# Redesigning a minibinder for a CheW-like domain

The target is a CheW-like domain-containing protein from Pseudomonadota.

Target sequence: MSAASAIVGSVVSGWIACTFDDITLLIPMEDAGARVDADELVPSAQRLELGMLRWQDELWPAYRLDRELAPVEWQTSPTTVVLPVYANGQARGIVCDQIRSLDHPVAVSLYPIPGCLRERPSPVIALGLYATLRVGLVVRSDSLIRHLDATLGDSAR

Starting binder: FDVKEFYENFKKQLKIAGKASDEKVDEFLKDFAKNLEEIKKKNGGDEDEEEIIAEVFRRLFSQ

Folding the sequences together gives this model.
């Protein structure tokens, strides 16, 4: 069992690096789908939703995230790309400036978040060190979806 | 390999990881840099900063 599998709690065969606003999320490949162009999204009337993903005969929201990993208003462009993430029969789209696959032989070394730095709830489960000392934020899709739901519930009317 | 760029990126990610204040992140980074210098001295001036930085990660985060 790899060290990544022990920290994540499942087998991880590779990673998707999703970068926005100088933030990099590292998501297990098993949690993610193929990238989707923004013009393929179903329109949404909600201001925080860029559009809706079609998945399993349902529509699921897509979001741009800020530096608190909270949904923020975003104006799509023809080059806007969305990474689908899946957990527990649900989907969410995450807007990315860049999406990069990190599969074999690219290794990601995982490190727990130091306790002194855990001041508020966060979906980040570890730091990932990869590709000549780049640092990314490791999340699972279930933790990310739960975080989005909690954040929208807090900011919702 | 740009050590300054590494620390700038590292700080940004650390702030988000646990949503800690700038003060706590800065204190942690000072400790990180201190450990880096200690390992450099222990290794007799090893010039490969990438490997030394990876060693500090292994030392501080895997405990």

All structures and binding outcomes here are computer predictions, not laboratory measurements.

## Round 1: Phe10Tyr and Gln13Asp

In the binder's first helix, Phe10 touches target Val135, and Gln13 hydrogen-bonds to target Asp22's backbone. Do these substitutions improve predicted binding?

Result: No, a large regression. The starting binder remains the working design.

Tyr10 gains a hydrogen bond to target Leu133's backbone, but Asp13 loses glutamine's bond and sits against target Leu127, Val135 and Leu137. A charge in such greasy surroundings is probably costly, though tyrosine may share the blame.

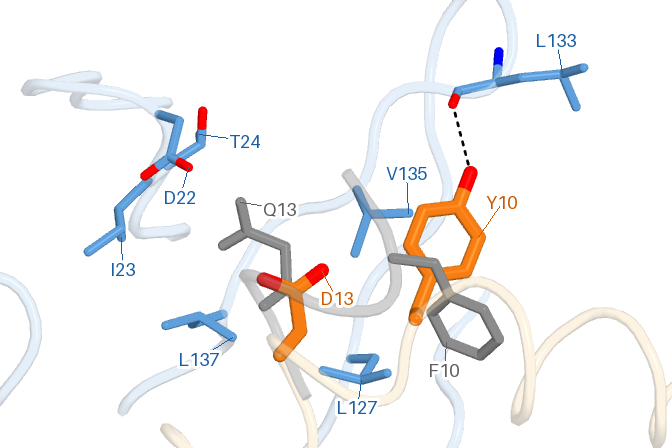
Gln13Asp and Phe10Tyr near target Asp22, Leu133 and Val135, with old side chains gray, new ones orange and target residues blue. In every panel, a dashed line is a polar contact in that particular model; the text counts only contacts that most of the models share.

## Round 2: Phe6Arg, Ile16Leu and Phe28Gln

Binder Phe6 touches target Leu133, Ile16 meets target Ile23, Leu69 and Leu137, and second-helix Phe28 covers target Pro114 and Leu117. How do these substitutions alter predicted recognition?

Result: Recognition worsens sharply.

No reliable complex emerges to inspect. Two aromatic contacts turning polar seems a likelier cause than the conservative leucine.

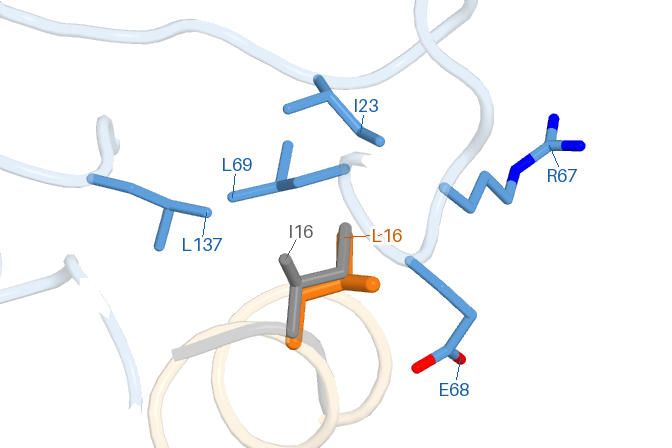
Ile16Leu beside target Ile23, Leu69 and Leu137.

## Round 3: Phe10Ala, Ile16Arg and Phe61Arg

Alongside the hydrophobic contacts of binder Phe10 and Ile16, third-helix Phe61 rests on target Tyr111, Pro114 and Leu127. Does this trio tighten or loosen the modelled complex?

Result: It loosens it greatly.

The binder's placement becomes uncertain. Shrinking one hydrophobic side chain and charging two others plausibly removes too much nonpolar surface.

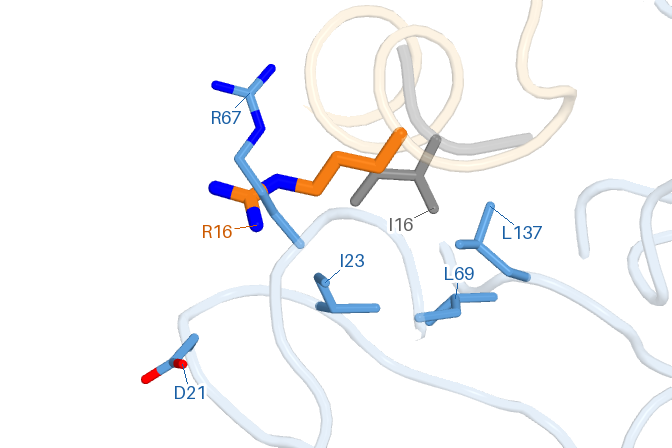
Ile16Arg near target Ile23, Arg67 and Leu137.

## Round 4: Gln13His and Lys24Arg

Binder Gln13 lies against target Val135 and Leu137, while second-helix Lys24 forms a salt bridge with target Glu119. True or false: this variant is predicted to bind less well than the working design.

Result: False; predicted binding improves, and both substitutions are kept.

His13 adds contact with target Ile23 and Gly136 and hydrogen-bonds to the backbone at Thr24 and Val135. Arg24 keeps the salt bridge and also bonds to target Cys116's backbone. Either may help: histidine combines a flat ring with polar nitrogens, and arginine offers more hydrogen-bond donors than lysine.

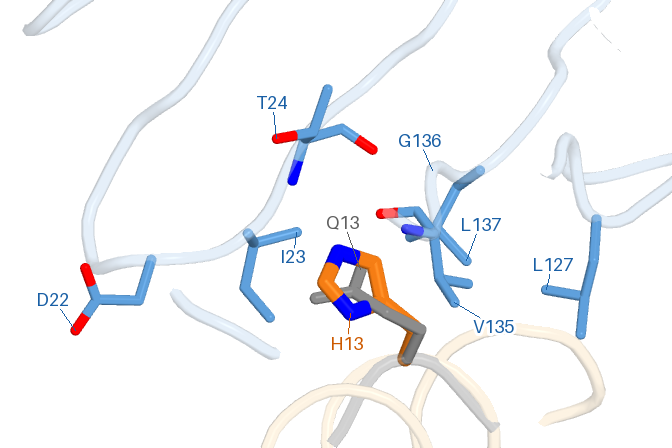
Gln13His among target Ile23, Thr24, Val135 and Gly136.

## Round 5: Lys19Arg and Glu50Gln

Lys19, in a binder loop, pairs with target Glu68 but sits near the like-charged Arg120. Third-helix Glu50 touches target Thr132 and Leu133. Is this variant a predicted improvement?

Result: No, it is about level, so neither substitution stays.

Arg19 adds a hydrogen bond to target Pro121's backbone, yet keeps both the attraction and the likely repulsion. Gln50 still reaches target Leu133, apparently needing no charge.

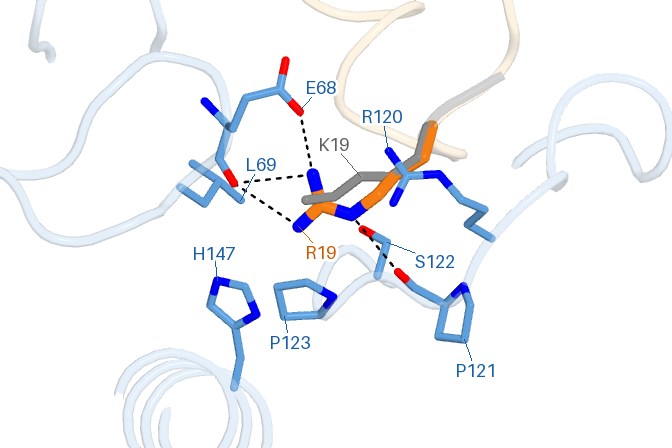
Lys19Arg near target Glu68, Arg120 and Pro121.

## Round 6: Glu50Gln and Phe57Met

Binder Glu50 borders target Leu133, and Phe57, further along its helix, contacts target Tyr111 and Leu129. What happens to predicted recognition?

Result: It is essentially unchanged, and the working design stands.

Gln50 and Met57 retain these partners, suggesting that position 57 can do without an aromatic ring.

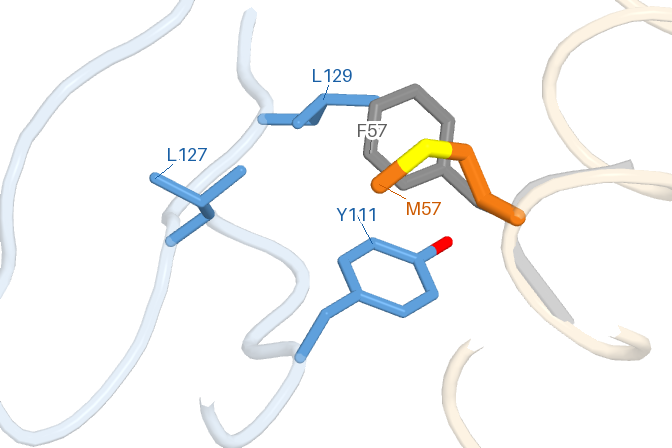
Phe57Met beside target Tyr111 and Leu129.

## Round 7: Ala20Met, Ser21Tyr and Glu50Asn

In the binder's loop, Ala20 touches target Leu117 and Glu119, and Ser21's backbone hydrogen-bonds to that glutamate. Glu50 meets target Thr132 and Leu133. Is the modelled complex tighter or looser?

Result: Much looser.

Tyr21 loses the backbone bond, while binder Ala17 and Gly18 lose theirs to target Ser122 and Arg120, respectively. Asn50 still touches target Leu133. The bulkier loop residues may disturb a close backbone fit.

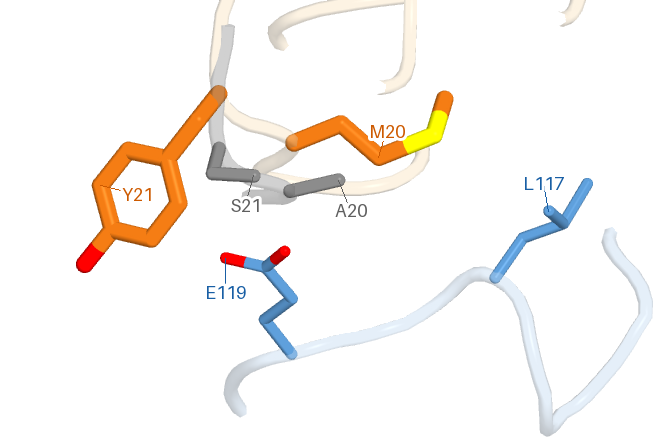
Ala20Met and Ser21Tyr beside target Leu117 and Glu119.

## Round 8: Phe10Leu, Ile39Leu and Ala54Ile

Binder Phe10 now leans on target Leu127, Ala54 only grazes target Tyr111, and Ile39 has no lasting target contact. True or false: predicted binding falls below the working design's.

Result: False; it rises, and all three substitutions carry forward.

Leu10 meets target Val135, third-helix Ile54 reaches target Leu133, and binder Leu14 gains target Leu117. Leu39 stays off the interface. Better hydrophobic packing is a reasonable explanation, though no substitution is tested alone.

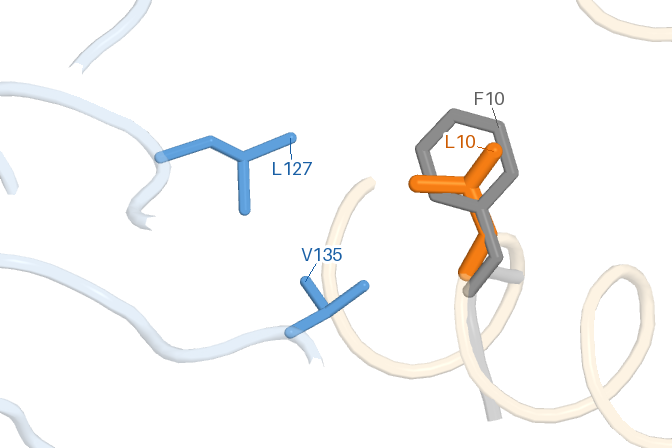
Phe10Leu near target Leu127 and Val135.

## Round 9: Lys19Met, Arg58Lys and Phe61Met

Binder Lys19 sits by target Glu68 and Arg120, Arg58 brushes target Tyr111, and Phe61 contacts target Tyr111, Pro114 and Leu127. Does predicted binding improve?

Result: No, it is neither better nor worse, and nothing is kept.

Met19 gives up both the salt bridge and the like-charge encounter, which may offset each other. Lys58 and Met61 keep their predecessors' partners.

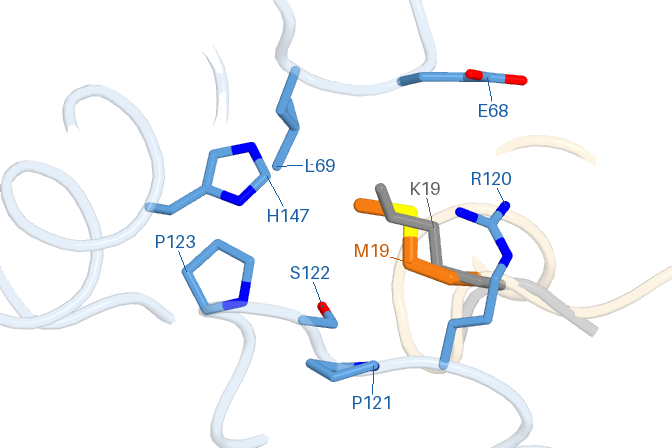
Lys19Met near target Glu68, Arg120 and Ser122.

## Round 10: Ile53Gln and Phe61Trp

On the binder's third helix, Ile53 touches target Leu133, and Phe61 lies against target Tyr111, Pro114 and Leu127. How does modelled recognition respond?

Result: It worsens greatly.

Both keep their partners, and Trp61 even hydrogen-bonds to target Pro112's backbone, so the contacts don't explain the loss. Glutamine's polarity or tryptophan's bulk could be responsible.

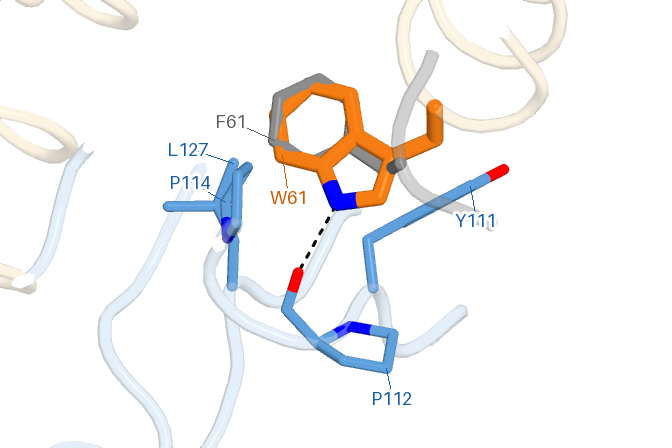
Phe61Trp beside target Tyr111, Pro112 and Pro114.

## Round 11: Lys19Met, Phe57Met and Phe61Met

Binder Lys19 pairs with target Glu68, while Phe57 and Phe61 both touch target Tyr111 and Leu127. Do three methionines tighten or loosen the modelled complex?

Result: They tighten it and join the working design.

Met19 rests uncharged against target Arg120 and Ser122. Met57 and Met61 keep target Tyr111 but release Leu127, which binder Leu10 now contacts instead of Val135. Binder Phe6 reaches that valine, and Ser21 gains a hydrogen bond to target Glu119. Each methionine appeared earlier in a neutral variant, so the benefit may come from flexible side chains repacking together.

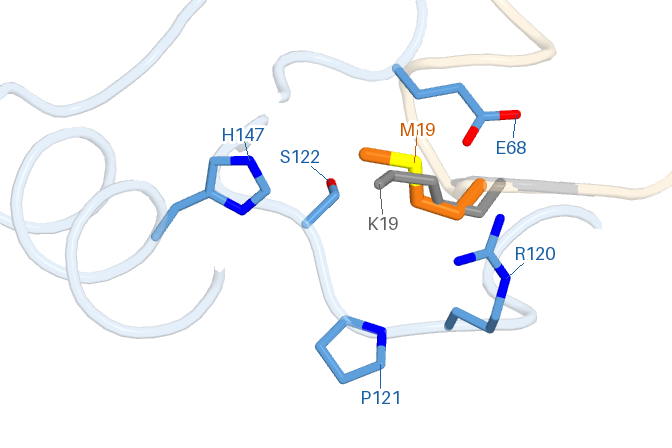
Lys19Met beside target Arg120 and Ser122.

## Round 12: Asp46Gly and Arg58Lys

Binder Asp46, in a loop, has no persistent target contact, and Arg58 only skims target Tyr111. True or false: this variant is expected to bind less well.

Result: False; it fares about the same, and the working design stays.

Neither replacement engages the target further, consistent with both positions being peripheral.

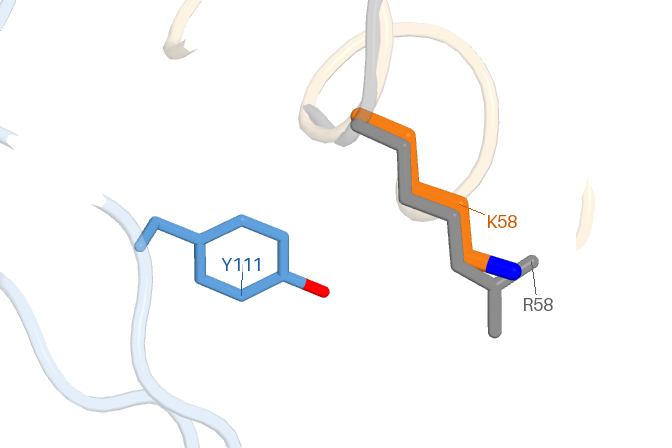
Arg58Lys near target Tyr111.

## Round 13: Ala17Glu and Arg58Tyr

Binder Ala17 touches target Ile113 and bonds through its backbone to Ser122; Arg58 grazes target Tyr111. Is this a predicted improvement?

Result: No, a regression.

Glu17 loses both contacts and meets target Glu68 instead, while binder Gly18 loses its backbone bonds to target Glu119 and Arg120. Tyr58 remains marginal. Position 17 probably lacks room for a long, charged side chain.

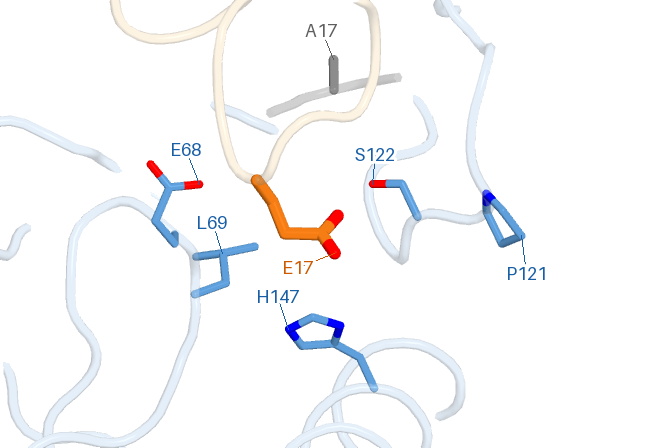
Ala17Glu near target Glu68 and Ser122, with the old binder overlaid on the new pose.

## Round 14: Phe1Asn, Ala20Val and Glu50Asn

Binder Phe1 and Glu50 touch target Leu133, and Ala20 touches target Leu117. How is predicted recognition affected?

Result: It holds about steady, and none is kept.

Asn1 leaves the target, while Asn50 keeps its contact. Val20 adds target Arg118 and Glu119, though binder Ser21 loses its bonds to that glutamate. Tolerance of Asn50 here suggests the loop substitutions caused round 7's loss.

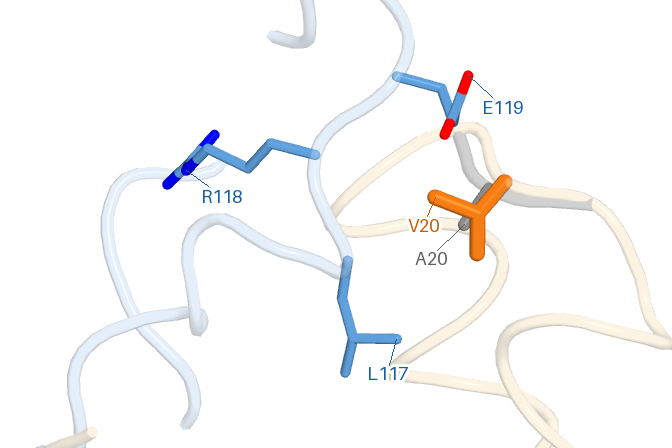
Ala20Val beside target Leu117, Arg118 and Glu119.

## Round 15: Ala17Arg, Arg24His and Met61Leu

Binder Ala17 sits against target Ile113, Arg24 bonds to target Cys116 and Glu119, and Met61 meets target Tyr111 and Pro114. Does the modelled complex tighten or loosen?

Result: It loosens considerably.

Arg17 lies by target Glu68 and His147, and binder Gly18 again loses its backbone bonds. His24 retains only target Glu119, without a salt bridge; Leu61 keeps its partners. Opposite charges at 17 accompany the same disruption, pointing to size as the likely problem.

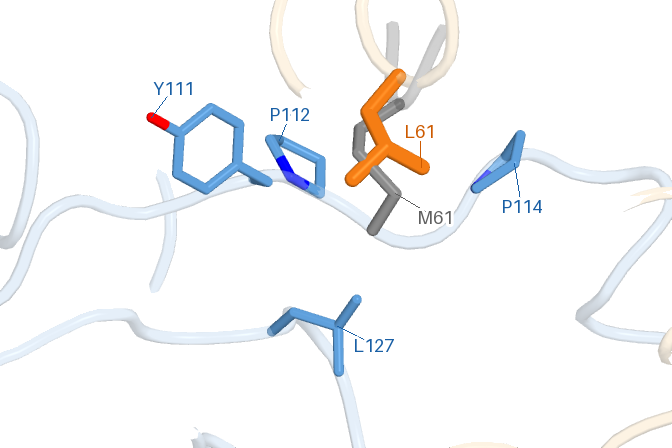
Met61Leu beside target Tyr111 and Pro114.

## Round 16: Leu10Asn, Arg24Tyr and Met61Gln

Binder Leu10 contacts target Leu127, Arg24 pairs with target Glu119, and Met61 rests on target Tyr111 and Pro114. True or false: predicted binding declines.

Result: True, and steeply.

The model cannot place the binder reliably. Making two hydrophobic contacts polar while removing a salt bridge is the probable cause.

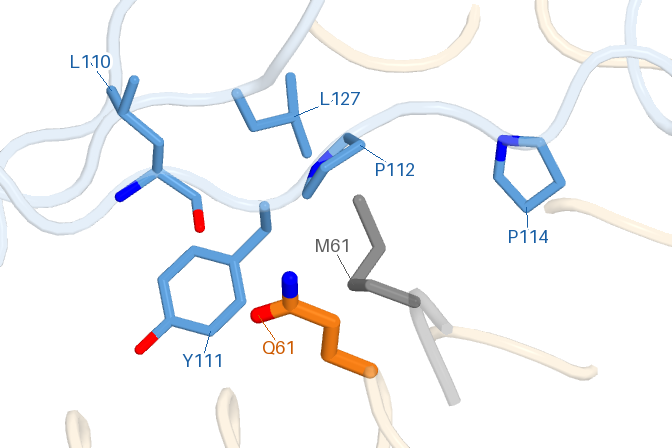
Met61Gln near target Tyr111 and Pro114.

## What this target wants

The best design comes from round 11, carries the substitutions from rounds 4 and 8 too, and is predicted to bind far better than the start.

Final binder: FDVKEFYENLKKHLKIAGMASDERVDEFLKDFAKNLEELKKKNGGDEDEEEIIIEVMRRLMSQ

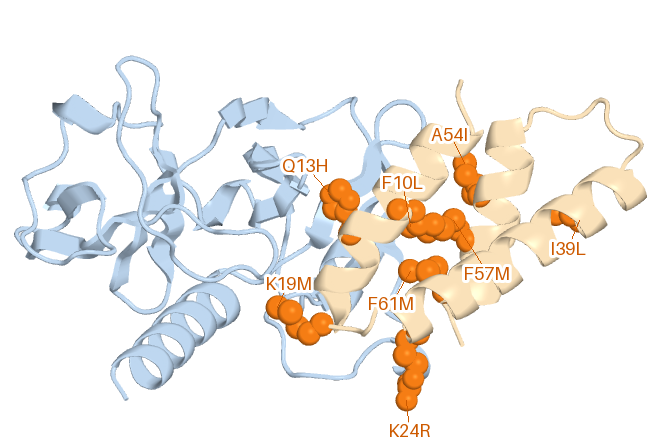
The final complex, target pale blue and binder pale orange, with substituted side chains as orange spheres.

The predictions favor broad hydrophobic coverage. Binder Phe6, Leu10, Leu14, Ile16 and Phe28 cover target Ile23, Leu117, Leu127, Val135 and Leu137. Binder Ile53 and Ile54 meet target Leu133, while flexible Met57 and Met61 suit the surface around target Tyr111.

The favored polar contacts are binder His13 to the target backbone at Thr24 and Val135, and binder Arg24 to target Cys116 and Glu119. Small binder residues at 17, 18, 20 and 21 appear to preserve backbone bonds along the target loop from Glu119 to Ser122, with uncharged Met19 alongside. Binder positions 1, 46, 50 and 58 look forgiving.

The predictions argue against bulk at binder positions 17 and 21, aspartate at 13, and polar replacements in the main hydrophobic patch, though these were all tested alongside other changes. An added hydrogen bond does not guarantee better predicted binding.